The target was the phage gp6-like head-tail connector protein.

Target sequence: MATTADQVLSDIKSYLHITWQDENTDKNLTGFINRGMARLQKTAGASLDFTVEDLPRELLFDYVRYANSQALEMFEKNFESELVSLHIEYQANSVDNSGGETTP

Starting binder sequence: SRARRRALLKVVRLMKRLSPDDPKFKREFKDILREFLEEVKDEEVIKATLKIIQKGFGSPDNKYFKVFIEVIKELLKEGGGKEALKEILREN

A model of the two together, with the target as the first chain:
């Protein structure tokens, strides 16, 4: 079951220190969240669970923070090593679990 | 039987500990790949593993990518002609 923006919106608002209720704010953040999830899953080459306290969630929250500040181009630069680690780690787990025995 | 996963996770741990500009990073990265190449004989597994790393580093402008290519060149000189190493260089 894929993570939906509704599952993380409240926590992201807390992360951004947004204490007010505003439909336009929620709509904008939802857009950033959906875009961020798509971007990160493309990097991982796999579905990610953004409700778990792990690297995917950390990257999503910062993706939205940068997008909300109109600085999204800086996200890719500032989190380059984490995005690389996300890719390598998720590919490492995926390949071994497929039963790809390598030794005779 | 888990040599690919072990090598990839060692790379991830190395990246968390050292900058790609640190000479120790290149040295340890080379050691990780050398150990992997000594353990695994299946060229298709080697190629797939190296391509995962390459794709993760992404662009030739990436500092990790540059170190990766240097290490591949050095391992070719040390080791006997792994086809996967040659293919990575030919593509880059």
């Amino acid at each position: 079951m894929a993570t939906t923006a509704d599952q993380v919106l409240s926590d992201i608002k807390s992360y951004l220190h947004i204490t007010w209720q505003d439909e336009n704010t929620d709509k904008n953040l939802t857009g950033f969240i959906n875009r961020g999830m798509a971007r990160l899953q493309k990097t991982a080459g796999a579905s990610l669970d953004f409700t778990v306290e792990d690297l995917p969630r950390e990257l999503l929250f910062d993706y939205v923070r940068y997008a909300n500040s109109q600085a999204l181009e800086m996200f890719e630069k500032n989190f380059e090593s984490e995005l690389v680690s996300l890719h390598i780690e998720y590919q490492a787990n995926s390949v071994d679990n497929s039963g790809g025995e390598t030794t005779p | 039987s888990r040599a690919r996963r072990r090598a990839l996770l060692k790379v991830v741990r190395l990246m968390k500990r050292l900058s790609p500009d640190d000479p120790k990073f290149k040295r340890e990265f080379k050691d990780i790949l050398r150990e992997f190449l000594e353990e695994v004989k299946d060229e298709e597994v080697i190629k797939a593993t190296l391509k995962i790393i390459q794709k993760g580093f992404g662009s030739p402008d990436n500092k990790y990518f540059k170190v990766f290519i240097e290490v591949i060149k050095e391992l070719l000189k040390e080791g006997g002609g792994k086809e996967a190493l040659k293919e990575i260089l030919r593509e880059n």

Every structure and binding outcome described here is a computed prediction, not a measurement.

The first step assessed L8S, and its predicted binding was weaker than that of the starting design. Leu8, in the binder's first helix, had rested against target Ile88 and Ala92. The variant could not be placed reliably on the target, but a small, polar serine probably covered that nonpolar patch poorly. The starting design remained the parent, meaning the best design so far and the basis of the next step.

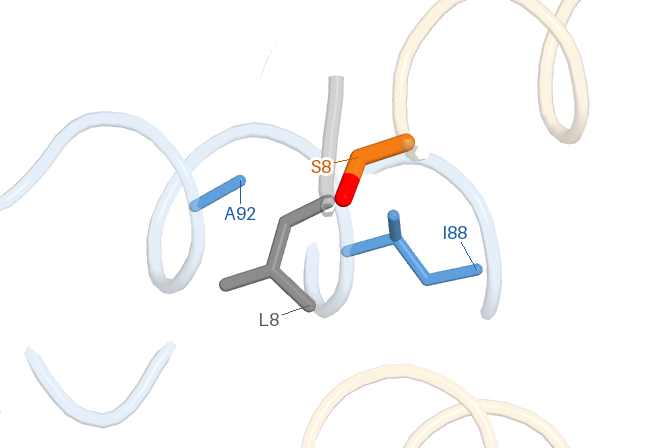
L8S is shown with target Ile88 and Ala92, with the old side chain in gray, the new one in orange and target residues in blue. In every panel, a dashed line is a polar contact in that particular model; the text counts only contacts that most of the models share.

When R4W and R5Y were made together, binding was expected to be poorer. In the binder's first helix, Arg4 had touched target Val95, while Arg5 had lain against target Ala92 and Asp96 and hydrogen-bonded to Asn93. No dependable model of the new complex emerged. Two bulky rings may have fitted less easily than two flexible arginines, though neither substitution could be blamed alone. Both were dropped.

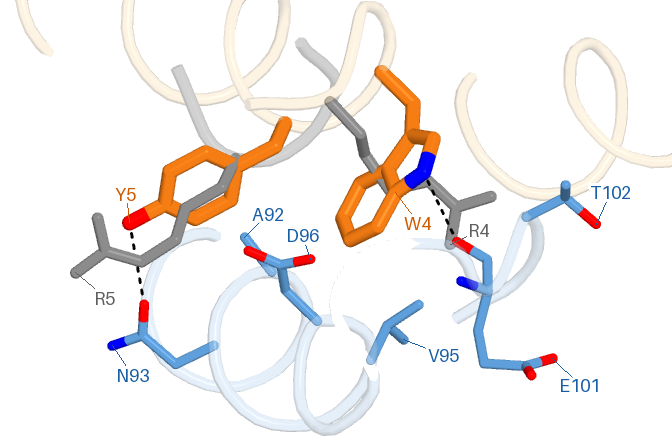
R4W and R5Y are shown with target Ala92, Asn93, Val95, Asp96, Glu101 and Thr102.

With R4M in place, predicted binding rose. Methionine met target Val95 just as arginine had, so no new partner accounted for the gain. A plausible reading is that an uncharged, flexible side chain suited the nonpolar valine better than one ending in a positive charge. R4M was carried into the parent.

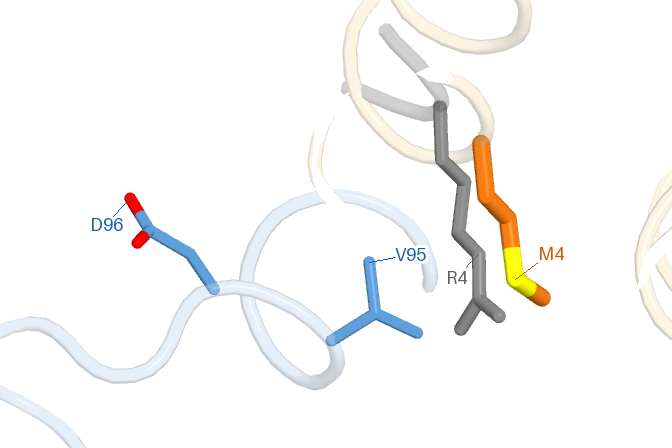
R4M is shown with target Val95 and Asp96.

The F57L variant lost predicted affinity. Phe57, in the binder's third helix, had packed against target Val84, and the position of the leucine variant on the target was uncertain. Since leucine is also hydrophobic, the loss suggested that the reach or broad face of the ring mattered. The parent kept Phe57.

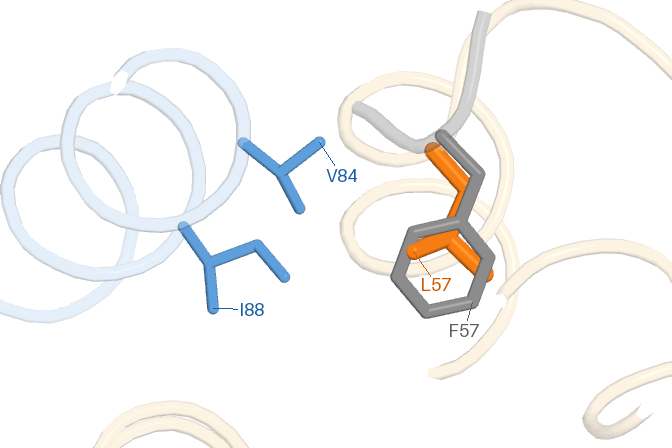
F57L is shown with target Val84 and Ile88.

The computed effect of N62S, judged against the parent, was an improvement in binding. This binder loop position hydrogen-bonded to target Glu80 both before and after. The gains appeared elsewhere: binder Met15 settled against target Ser81, binder Phe57 against target Ile88, and binder Tyr64 against target Glu80. The shorter serine may have preserved the bond while letting the surrounding surfaces draw closer. N62S joined R4M in the parent.

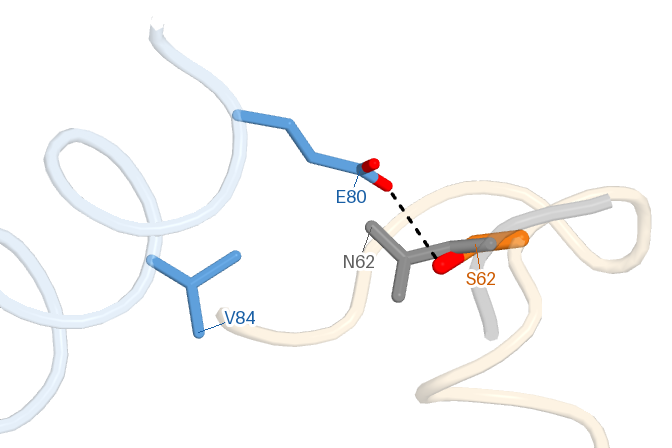
N62S is shown with target Glu80 and Val84.

Modelled in complex with the target, the K55R variant seemed to bind about as well as the parent. Lysine and arginine at this site in the binder's third helix both leaned on target His87. Each offers a long chain with a positive tip, and the contact apparently accepted either. Lys55 was retained.

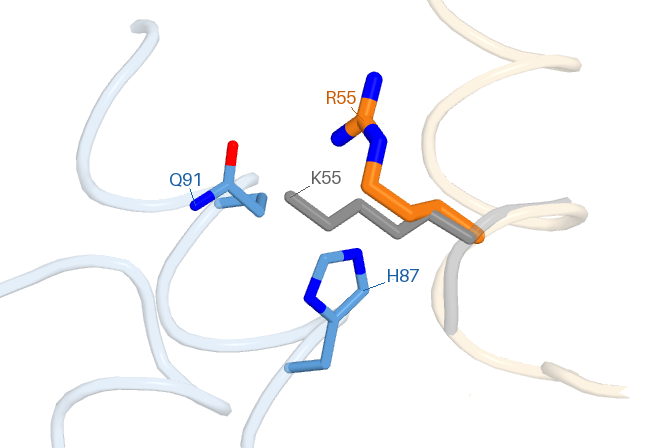
K55R is shown with target His87 and Gln91.

The next step assessed V12R, whose predicted binding was weaker than the parent's. Val12, in the binder's first helix, had contacted target Ile88 and Glu89. Arginine stayed against Glu89 and formed a salt bridge with it, but both this position and binder Phe57 lost their packing with Ile88. A surface salt bridge must compete with water, and this one probably did not repay the lost hydrophobic contact. Val12 stayed.

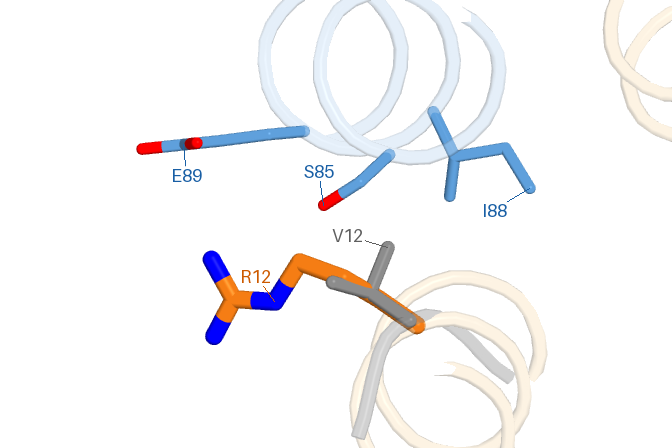
V12R is shown with target Ser85, Ile88 and Glu89.

When I52Q was made, binding was expected to be far poorer. Ile52, in the binder's third helix, had packed against target Gln91 and hydrogen-bonded through its backbone to target His87. The variant gave no trustworthy bound structure. Glutamine has the same backbone groups, so the likelier cause was the exchange of a branched, nonpolar side chain for a polar one. The substitution was discarded.

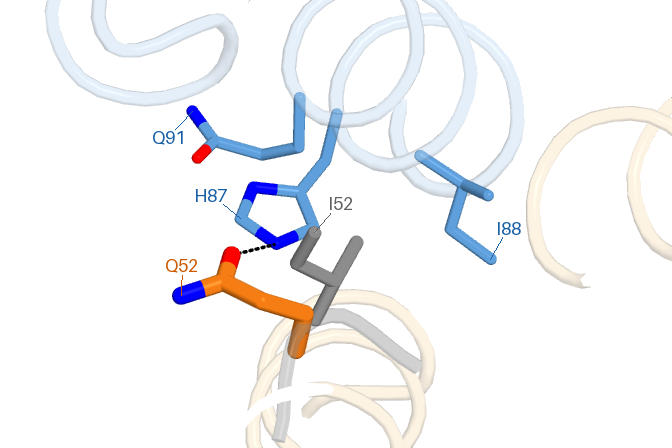
I52Q is shown with target His87, Ile88 and Gln91.

With I53Y in place, modelled binding rose. Ile53, in the binder's third helix, had only grazed target Ile88, whereas tyrosine packed against it. The longer aromatic side chain presumably spanned a gap and buried more of that hydrophobic residue. I53Y was added to the parent.

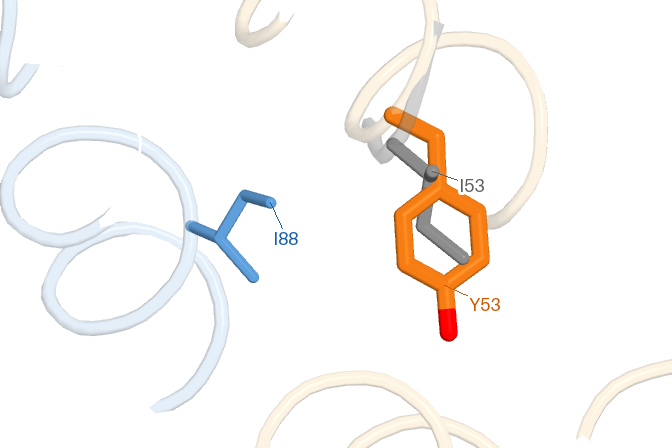
I53Y is shown with target Ile88.

The I52S variant lost a great deal of predicted affinity. In place of isoleucine's backbone bond to target His87 and its packing with Gln91, serine made only glancing contact with those residues and with Ile88. Binder Tyr53 also came away from target Ile88, and binder Tyr64 from target Glu80. Taken with I52Q, this suggested that nonpolar bulk at position 52 helped seat a wider stretch of the interface. The parent kept Ile52.

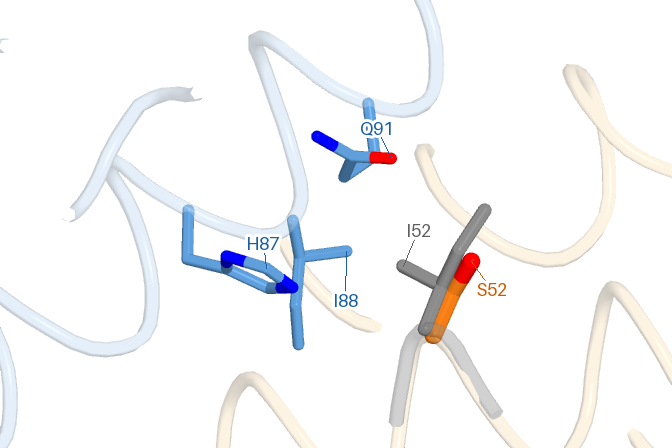
I52S is shown with target His87, Ile88 and Gln91.

The predicted effect of M15Y was a large reduction in binding. Met15, in the binder's first helix, had fitted against target Ser81 and Val84. The variant's placement was too uncertain to reveal new contacts, but a rigid tyrosine ring may have been too large for a space that methionine could bend into. The parent was unchanged.

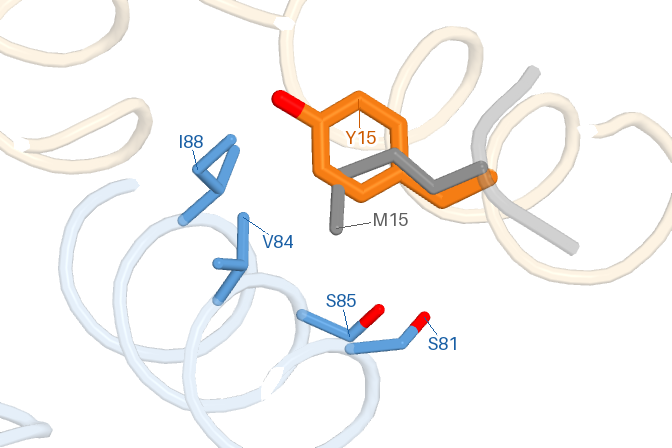
M15Y is shown with target Ser81, Val84, Ser85 and Ile88.

Modelled with the target, the variant carrying both R5K and M15I seemed a stronger binder. In the parent, Arg5 had hydrogen-bonded to target Asn93 and the backbone of Ala92, and had lain against Asp96 in a salt bridge. Lysine exchanged these contacts for packing with target Ala92 and Val95, while binder Ile15 kept methionine's partners, target Ser81 and Val84.

Elsewhere, binder Lys16 gained a salt bridge to target Glu89, and binder Tyr64 gained contact with target Val84 while losing a hydrogen bond to Ser81. Better nonpolar fit may have outweighed the lost polar bonds, but the credit could not be divided between the substitutions. Both entered the parent.

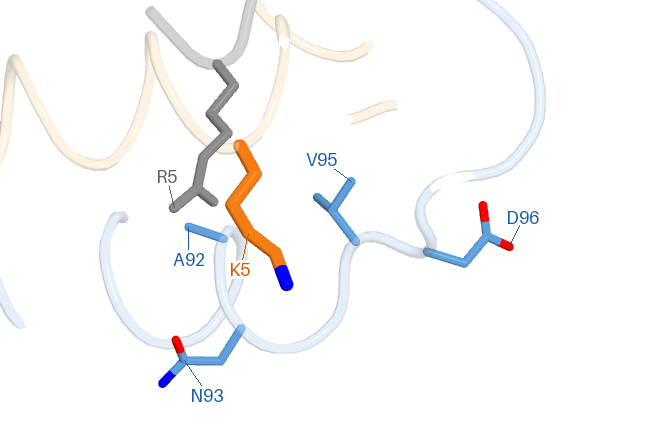
R5K is shown with target Ala92, Asn93, Val95 and Asp96.

R2A was assessed next, and its predicted binding was on par with the parent's. Arg2, at the start of the binder's first helix, had rested on target Asn97 and made a backbone hydrogen bond to target Glu101. Alanine merely brushed Asn97, and binder Leu9 lost contact with target Glu89. Asn97 and Glu101 lay in a loop near the target's end, where flexibility may have made contacts worth little. Arg2 was retained.

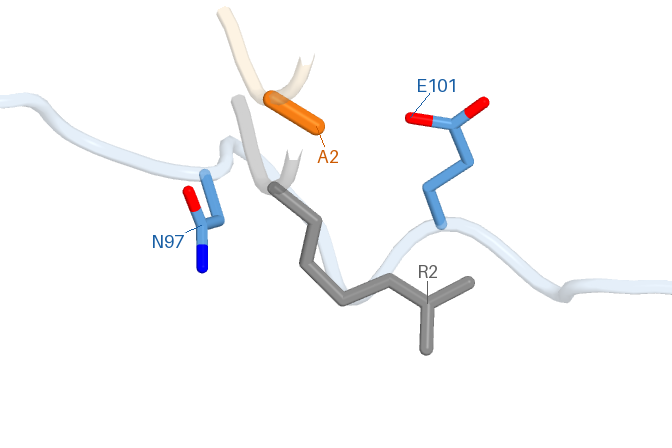
R2A is shown with target Asn97 and Glu101.

When K24D was made, binding was expected to be comparable. Neither residue at this site in the binder's second helix held a lasting contact with the target, which probably explains why reversing the charge mattered little. Binder Arg2 gained packing with target Glu101, while binder Lys5 and Leu9 lost theirs with target Ala92 and Glu89, respectively. K24D was not carried forward.

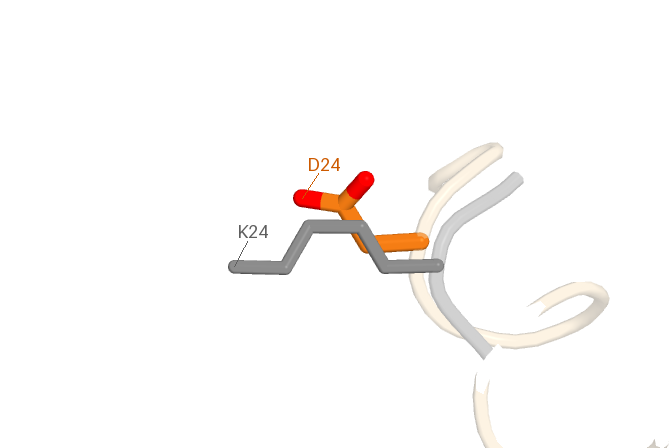
K24D is shown with no target residue near enough to be drawn.

With L9E in place, predicted binding stayed level. Leu9, in the binder's first helix, had lain against target Glu89 and Ala92. Glutamate scarcely reached Ala92, and binder Lys5 lost its packing there too. The contacts did not explain this tolerance, but Leu9 appeared to contribute little. The parent was left as it was.

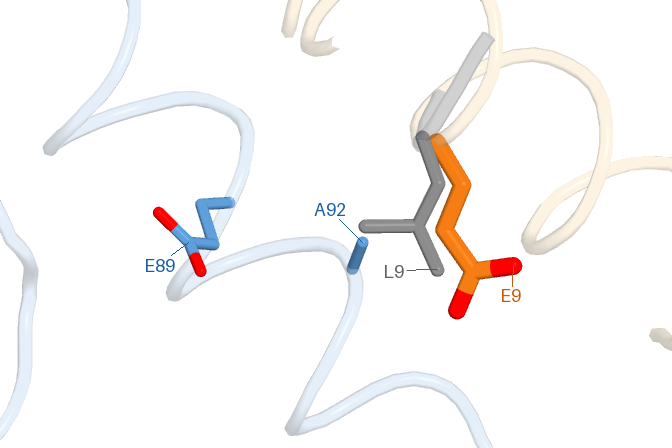
L9E is shown with target Glu89 and Ala92.

The I15F variant suffered a large loss of predicted affinity. Binder Ile15 had sat against target Ser81 and Val84, whereas phenylalanine lay against Val84 and Ile88. Binder Phe57 lost its own contact with Ile88, and target Glu89 lost both its packing with binder Leu9 and its salt bridge with binder Lys16. A restored hydrogen bond from binder Tyr64 to target Ser81 did not compensate. As with tyrosine, a ring here seemed to crowd the interface, and Ile15 stayed.

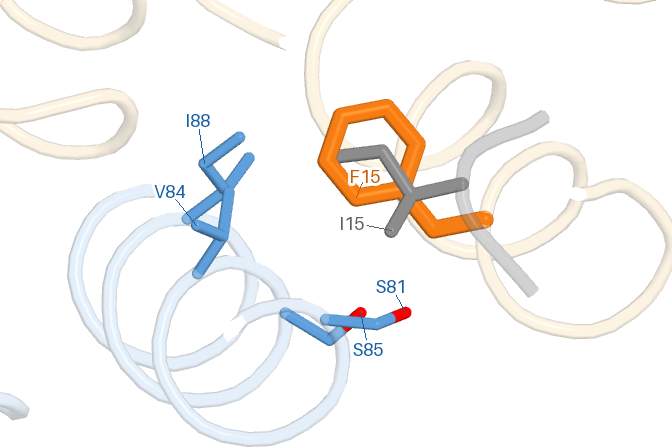
I15F is shown with target Ser81, Val84, Ser85 and Ile88.

The computed effect of K5G was a reduction in binding. Binder Lys5 had covered target Ala92 and Val95, but glycine made only faint contact with Ala92, and binder Leu9 came off target Glu89. Glycine has no side chain to pack and tends to loosen helices, and either property could have contributed. The parent kept Lys5.

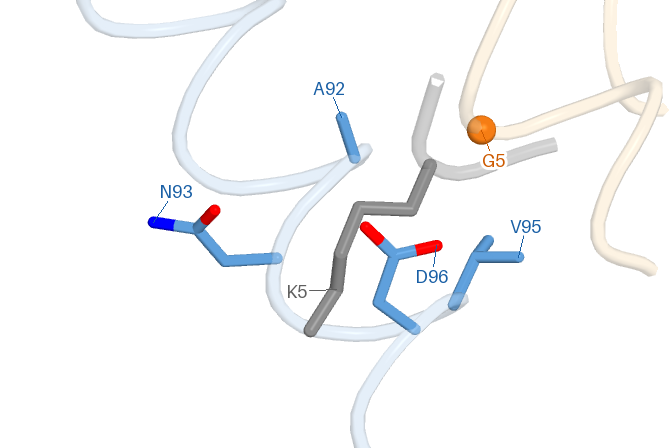
K5G is shown with target Ala92, Asn93, Val95 and Asp96.

Modelled in the complex, the I15Q variant seemed a weaker binder. Where isoleucine had packed with target Ser81 and Val84, glutamine hydrogen-bonded to Ser81 and Ser85 and lay against Val84 and Ser85. Binder Tyr64 also gained a bond to Ser81, but binder Leu9 and Tyr53 lost their packing with target Glu89 and Ile88, respectively. Polar groups must shed water to enter an interface, so the new bonds probably returned too little to offset those losses. I15Q was dropped.

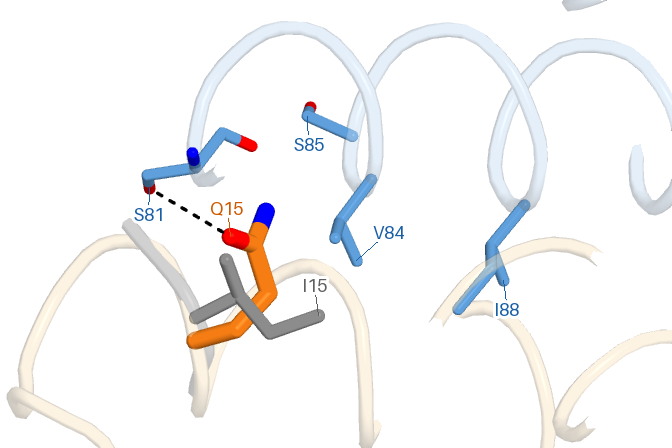
I15Q is shown with target Ser81, Val84, Ser85 and Ile88.

The best design in the series carried R4M, R5K, M15I, I53Y and N62S. It was predicted to bind far better than the starting design, and its interface was modelled with confidence.

Final binder sequence: SRAMKRALLKVVRLIKRLSPDDPKFKREFKDILREFLEEVKDEEVIKATLKIYQKGFGSPDSKYFKVFIEVIKELLKEGGGKEALKEILREN

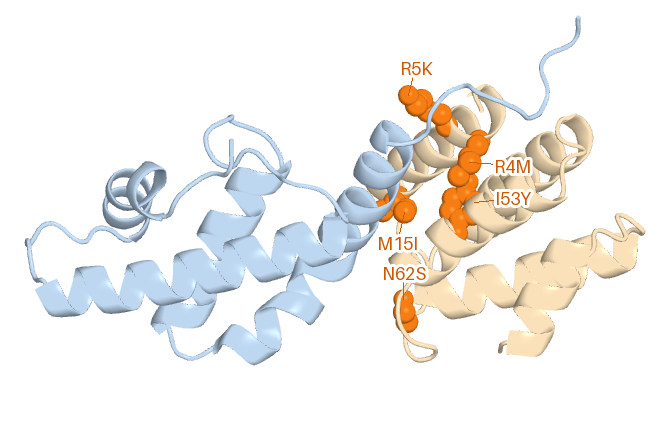
The whole final complex is shown with the target in pale blue, the binder in pale orange and the side chains that differ from the start as orange spheres.

Overall, the predictions favored nonpolar coverage of the target's Val84, Ile88, Ala92 and Val95, a strip running along a helix and into the loop beyond. From the binder's first helix, they favored hydrophobic Met4, Leu8 and Val12, together with a long, flexible side chain at position 5 and a nonpolar, nonaromatic one at 15, where lysine and isoleucine were the best pair tried. From its third helix, they favored branched Ile52 beside target His87 and Gln91, and the rings of Tyr53 and Phe57 over target Ile88. In the binder's loop, small Ser62 was the preferred hydrogen-bond partner for target Glu80.

Binder positions 2, 9, 24 and 55 each tolerated the one substitution tried. The predictions went most strongly against polar residues at 52 and aromatic rings at 15, and also against serine at 8, arginine at 12, glutamine at 15, glycine at 5, leucine at 57 and paired rings at 4 and 5. They did not favor extra hydrogen bonds or salt bridges that came at the expense of packing around target Ile88.